Scientist: The target is a phage antirepressor KilAC domain-containing protein from Pseudomonadota.

Target sequence: FVDRYCTASGSMSFRQVAKLLKAKEPDLRLFLLENDIMYRLGGTMTPRHQHIDAGRFEVKTGTSVTSNHAFSQARFTAKGVRWIGGLWAEHISRGQVA

Starting minibinder: MSDEERRRRIRRKVWREILPRLSEWEKKFINNGGNDEKEIKFFQELLDLFRKILEEEEEEEKKEKKKKNQ

Predicted starting complex, target first:
Amino acid sequence: FVDRYCTASGSMSFRQVAKLLKAKEPDLRLFLLENDIMYRLGGTMTPRHQHIDAGRFEVKTGTSVTSNHAFSQARFTAKGVRWIGGLWAEHISRGQVA
Amino acid sequence: MSDEERRRRIRRKVWREILPRLSEWEKKFINNGGNDEKEIKFFQELLDLFRKILEEEEEEEKKEKKKKNQ
């Protein structure tokens, strides 16, 4: 499926976004799941389609040269990073009691 | 200070910390010989987006202080 090829260039991985926000990876992962931004499909974190259509995520696919295994990994576009940053900032602001 | 005002201050702090991190990452990318056009455009786009957000947040903060002082 040629139209499903997504070359992840000019995007951030989940780990990079977590570093940018100074978020612990488990906390950010839970946040993405709880807010229906991503879901688990066979154990793989997958962006909901509407967010891909909105240009917030790209899915990097390919075959590992060293292991010769196919892989699929969601990456955040610049638009996605900005959007997640805003949601995360709001999340942090609501998580502090005083 | 109200709870909503406290939340806005926390949000602004998060935004203010992001921009220098992005700038630092861009500098490190360039210093390591990075010249990929797509990566450079990504950094430029992202920095522009966050800079705009900070400008809007600072403008809103000024309006809030003006209303509060009246």

All structures and binding changes here are computational predictions, not experimental observations.

What happens with R7->N, R21->E and K38->T in the binder?

Colleague: That candidate is predicted to be severely damaging. In the parent sequence, R7 lies against target S93 and R94, R21 hydrogen-bonds to target L20's backbone, and K38 touches target S9. The swaps remove positive charges near target R94 and K22, yet no reliable binding arrangement emerges. Long side chains may matter more here than avoiding repulsion.

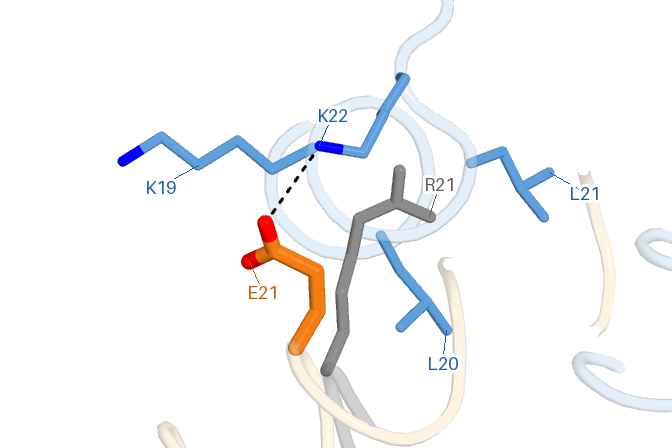
Binder R21->E near target L20 and K22, with the old side chain gray, the new one orange and target residues blue. The close-ups each come from a single predicted structure, whose polar contacts are dashed; the text follows the consensus of the predictions, so the two can differ.

Scientist: What about D3->I with L22->H?

Colleague: The pair is predicted to be very damaging, with no dependable placement. D3 only grazes target V97, whereas L22 meets target L20. Polar histidine may be a poor partner for that leucine.

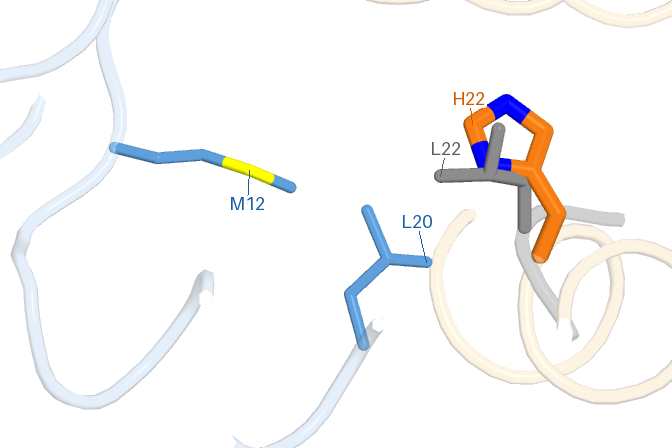
Binder L22->H beside target M12 and L20.

Scientist: And R6->K with F42->L?

Colleague: These are predicted to be highly damaging. R6 has no lasting target contact, while F42 covers target G10, S11, M12 and A78. Both swaps keep their chemical class, so the old contacts don't explain why the binder's position becomes uncertain.

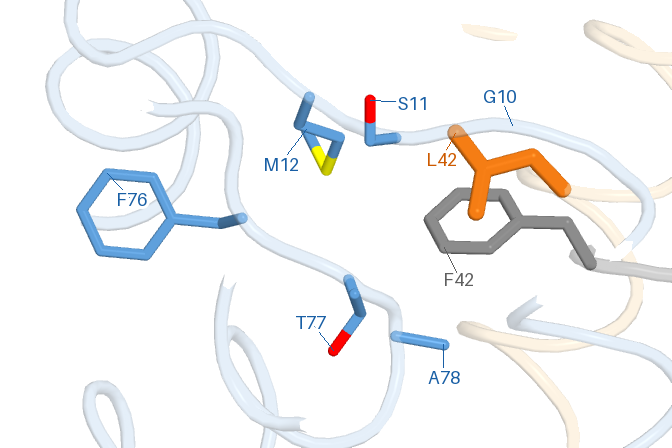
Binder F42->L near target G10, S11, M12 and A78.

Scientist: How do W15->N, W25->Q and L49->E fare?

Colleague: They are predicted to be severely damaging. In the first helix, W15 covers target G85, G86 and A89, and W25 spans target M12, Q16, K19 and L20. In the second, L49 leans on target R82. Making them all polar probably removes too much hydrophobic surface, and no clear complex remains.

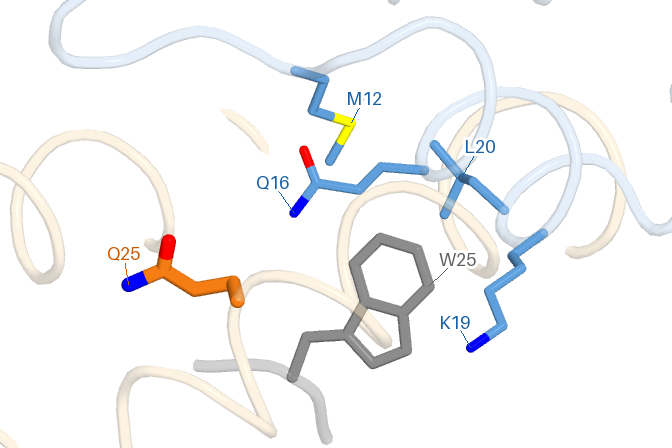
Binder W25->Q overlaid on the earlier pose, with target M12, Q16, K19 and L20.

Scientist: What do R11->Y and E39->D do?

Colleague: The prediction is that they are very damaging, leaving the docking unresolved. R11 rests on target A89 and forms a salt bridge with target E90, which tyrosine cannot replace. That is the likelier cause, since E39 only brushes target G10.

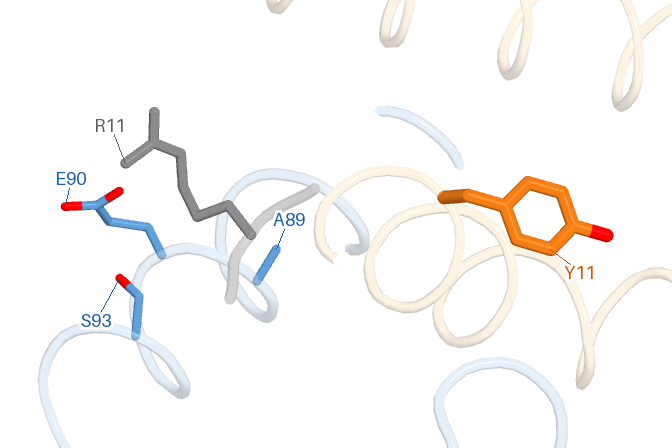
Binder R11->Y overlaid on the earlier pose, with target A89, E90 and S93.

Scientist: What about D3->K with W15->F?

Colleague: This candidate is predicted to be advantageous and becomes the parent sequence. K3 reaches target V97, which D3 only grazed, and binder R7 now touches it too. F15 gives up target G85 but keeps G86 and A89. Their tiny side chains leave a flat surface that plausibly suits a compact nonpolar ring, though either swap could supply the gain.

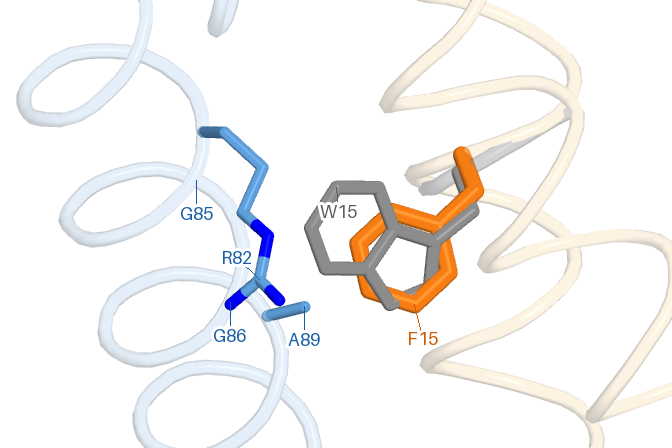
Binder W15->F near target G85, G86 and A89.

Scientist: And F15->Y, R21->Y and K38->T?

Colleague: Together they are predicted to be strongly damaging, and the binder's placement becomes unreliable. Position 15 gains a hydroxyl near the nonpolar surface of target G86 and A89. The arginine that bonds to target L20's backbone goes, as does the lysine against target S9. Any of these could contribute.

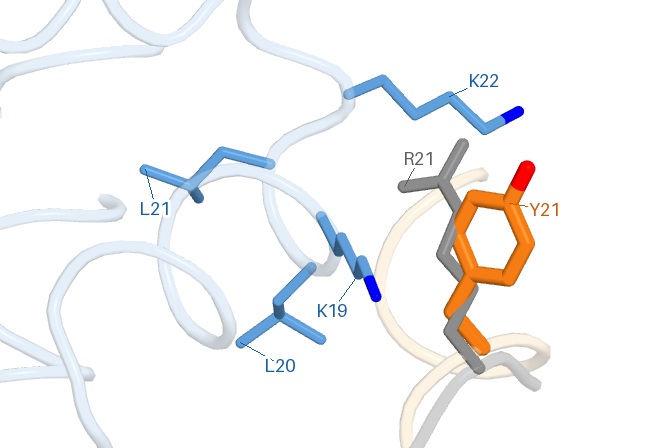
Binder R21->Y near target K19, L20 and K22.

Scientist: How about L46->E with L49->R?

Colleague: Those are predicted to be severely damaging, with no convincing complex. L46 sits against target A78 and V81, and L49 against target A78 and R82. Charges here would probably lose water without adequate compensation, and R49 may repel target R82.

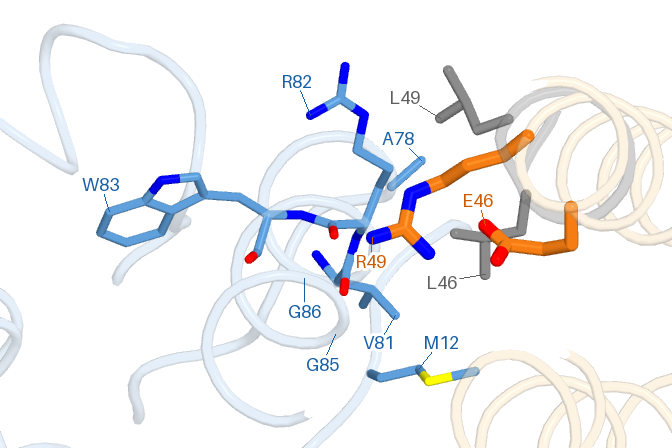
Binder L46->E and L49->R overlaid on the earlier pose, with target A78, V81 and R82.

Scientist: What comes of R6->N with E45->F?

Colleague: This pair is predicted to be very damaging. R6 skims target Q96 and V97, and E45 touches target A78. A bulky ring might crowd that spot, but such modest contacts don't really explain the loss of a defined binding position.

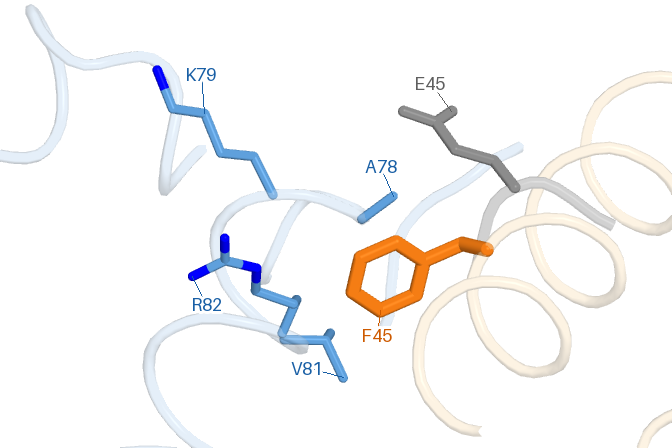
Binder E45->F overlaid on the earlier pose, with target A78, K79 and R82.

Scientist: And I10->M with F42->H?

Colleague: They are predicted to be highly damaging, leaving no trustworthy fit. I10 nestles against target I92, S93 and Q96, where methionine would be longer and more flexible. Histidine brings polarity to the patch from target G10 to M12 and A78, which may prefer a hydrocarbon cover.

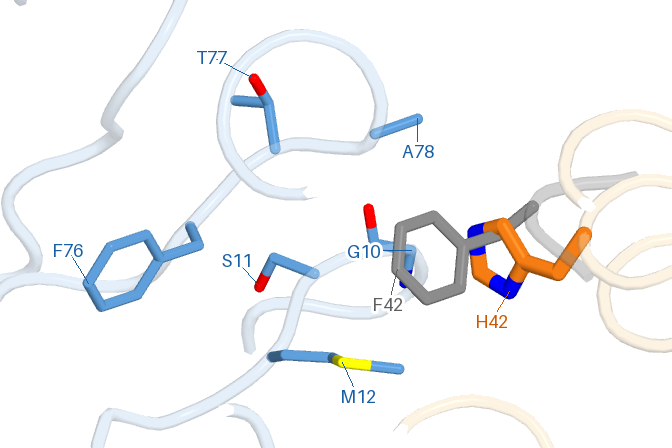
Binder F42->H overlaid on the earlier pose, with target G10, S11, M12 and A78.

Scientist: What about R7->H, L22->Y and L49->F?

Colleague: The combination is predicted to be severely damaging, and the docking is uncertain. R7 runs along target S93 and V97, L22 meets target L20, and L49 meets target A78 and R82. Rigid rings may fit poorly where these more adaptable chains lie.

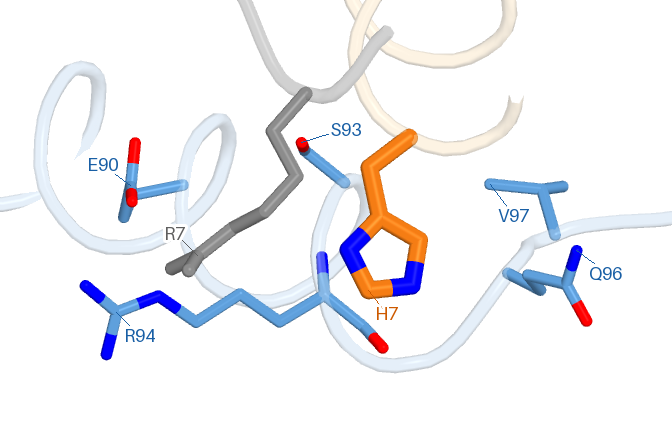
Binder R7->H near target S93, R94 and V97.

Scientist: How do R11->D and F50->W fare?

Colleague: These are predicted to be very damaging, with no settled arrangement. Aspartate replaces the salt bridge to target E90 with a like charge. F50 lies against target V81, R82 and G85, where tryptophan may be too large.

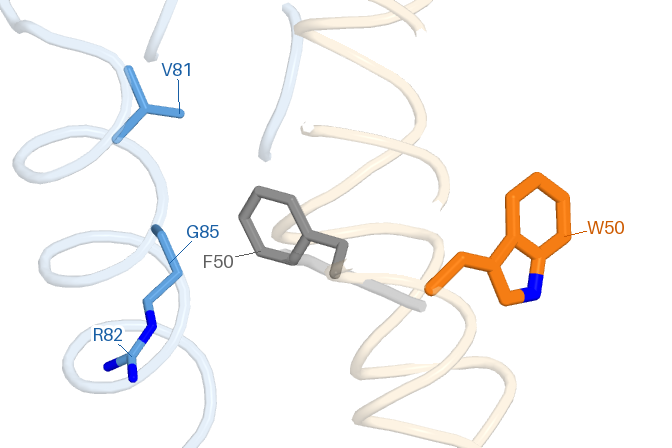
Binder F50->W overlaid on the earlier pose, with target V81, R82 and G85.

Scientist: And K3->L with I53->M?

Colleague: That candidate is predicted to be advantageous, so it is the new parent sequence. Position 3 still touches target V97, and position 53 target R82. Leucine may match valine better, and methionine may follow arginine's hydrocarbon stem more closely, but the unchanged partners don't reveal which helps.

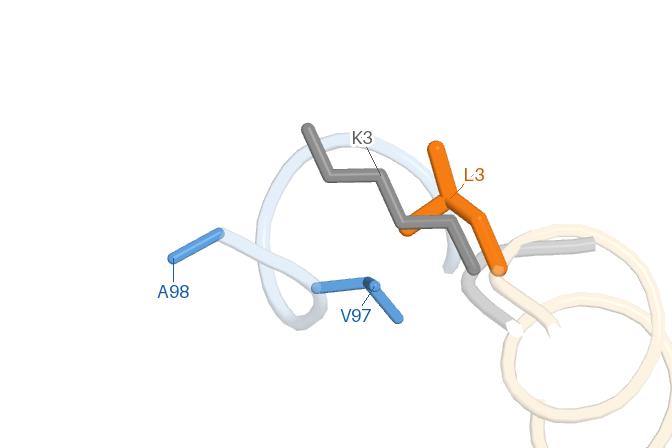
Binder K3->L beside target V97 and A98.

Scientist: What happens with F42->L, L49->A and K62->R?

Colleague: They are predicted to be advantageous, and all enter the parent sequence. L42 keeps target G10, S11, M12 and A78, A49 still meets target R82, and neither residue at 62 has a steady target contact. Binder L46 now reaches target M12, so smaller neighbours may let the second helix settle closer. F42->L was also in a damaging candidate with R6->K, so its effect seems to depend on the accompanying sequence, or R6->K was responsible there.

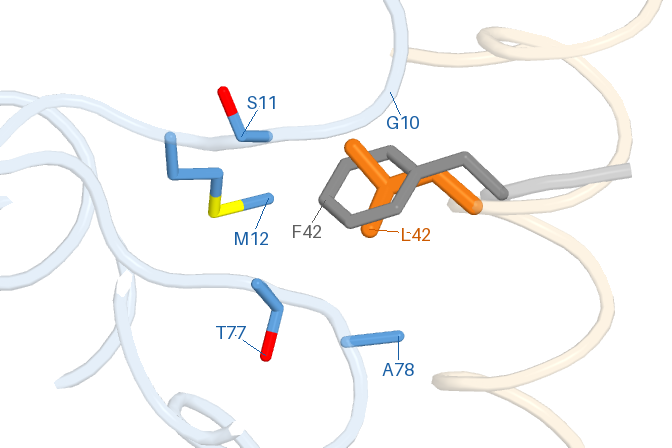
Binder F42->L near target G10, S11, M12 and A78.

Scientist: What about R21->L, L22->Y and L42->N?

Colleague: This set is predicted to be strongly damaging, with no credible placement. Leucine cannot make R21's side-chain hydrogen bond to target L20, tyrosine adds bulk beside that same residue, and asparagine puts a polar group against target M12 and A78. Both helices probably lose support.

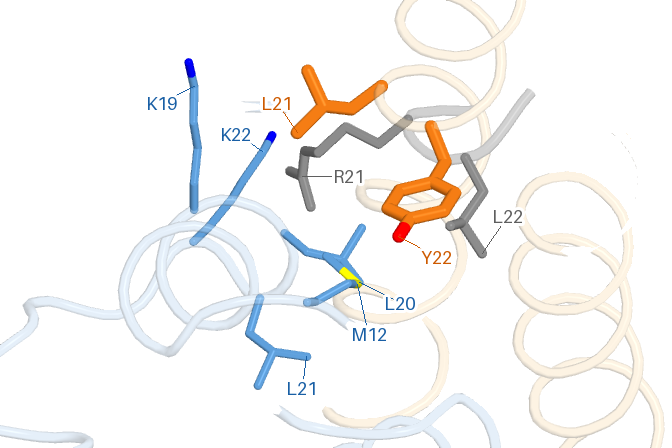
Binder R21->L and L22->Y near target M12, L20 and K22.

Scientist: And R21->K with L46->E?

Colleague: The pair is predicted to be very damaging. K21 still touches target L20 but loses the backbone hydrogen bond. E46 leaves target M12 and V81, keeps A78, and meets K79 and R82, forming a salt bridge with the latter. The binder shifts: its F29 and F43 reach target G10 and A78 respectively, but its W25 loses target K19 and L20, and its L42 loses target G10. A new salt bridge apparently cannot repay those losses.

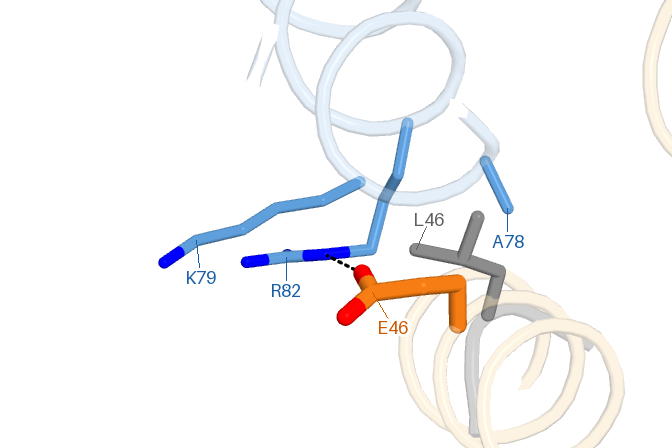
Binder L46->E with the old binder overlaid on the new pose, near target A78, K79 and R82.

Scientist: How do I10->V and E45->N fare?

Colleague: They are predicted to be tolerated, making little difference, so the parent sequence stays. V10 keeps target I92 and S93 and adds Q96, while N45 only brushes target A78. Binder R7 gains a hydrogen bond to target V97's backbone, and binder R21 is no longer near target K22's charge. Small gains and losses may cancel.

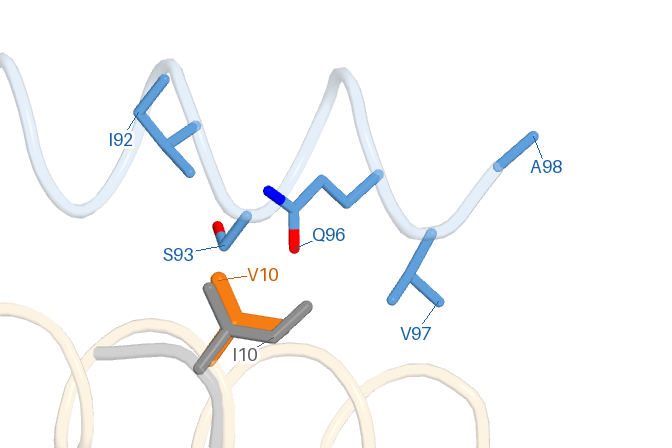
Binder I10->V near target I92, S93 and Q96.

Scientist: What about R7->W with R21->E?

Colleague: These are predicted to be severely damaging, with no reliable docking. Removing like charges near target R94 and K22 again brings no benefit. Tryptophan may not follow R7's path along target S93 and R94, and glutamate cannot donate R21's hydrogen bond to target L20.

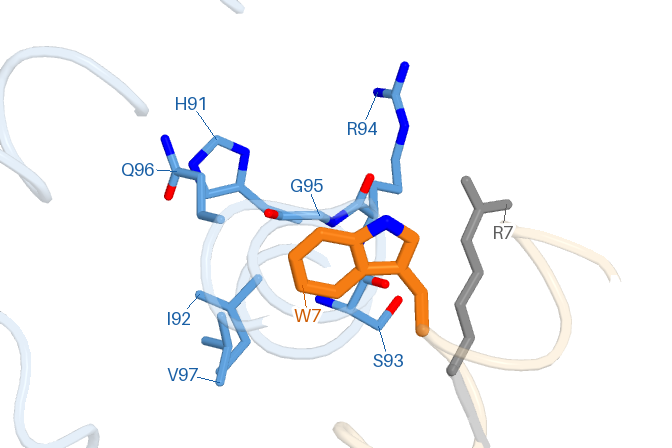
Binder R7->W overlaid on the earlier pose, with target S93, R94 and V97.

Scientist: And I10->V, R11->Y and F50->Q?

Colleague: That candidate is predicted to be highly damaging, and its placement is unresolved. V10, at the position facing target I92 and S93, was tolerated alongside N45. Suspicion therefore falls on losing R11's salt bridge to target E90 and F50's nonpolar cover over target V81, R82 and G85.

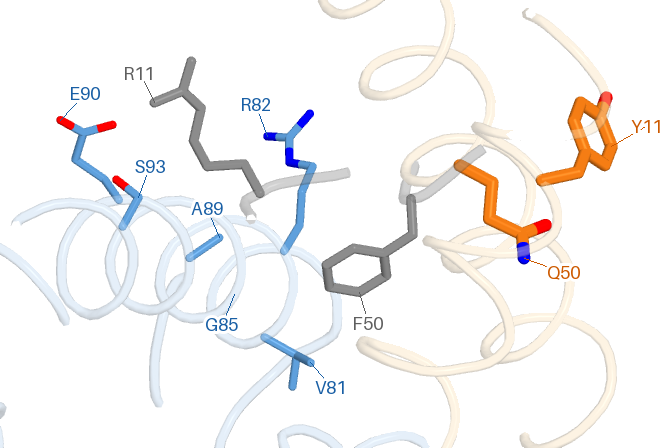
Binder R11->Y and F50->Q overlaid on the earlier pose, with target V81, R82, G85 and E90.

Scientist: Which design is best overall?

Colleague: The one carrying D3->L, W15->F, F42->L, L49->A, I53->M and K62->R. It is predicted to be far better than the start, with a confidently modelled interface.

Final sequence: MSLEERRRRIRRKVFREILPRLSEWEKKFINNGGNDEKEIKLFQELLDAFRKMLEEEEEEERKEKKKKNQ

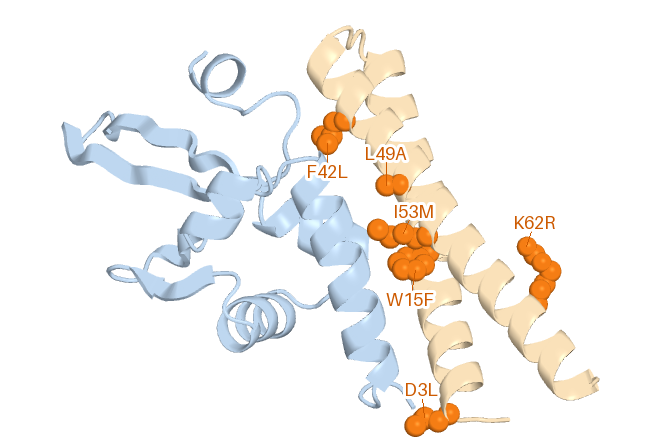
The final complex, with the target pale blue, the binder pale orange and side chains that differ from the start as orange spheres.

Scientist: What does this target want from a binder?

Colleague: The predictions favor a largely hydrophobic face across two helices, though grouped swaps leave individual contributions uncertain. On the first helix, they favor a branched nonpolar residue at 10 against target I92 and S93, F15 over target G86 and A89, and L22 and W25 around target L20. On the second, they favor L42 and L46 against target M12 and A78, F50 against target V81 and G85, and small A49 and flexible M53 along target R82.

The favored polar anchors are R11, paired with target E90, and R21, bonded to target L20's backbone. Binder D36 and E39 add modelled hydrogen bonds to target S9 and the G10 backbone. The predictions argue against polar or charged replacements in the hydrophobic face, bulkier rings at 22, 49 or 50, and removing R7 or R21 merely because a like charge lies nearby.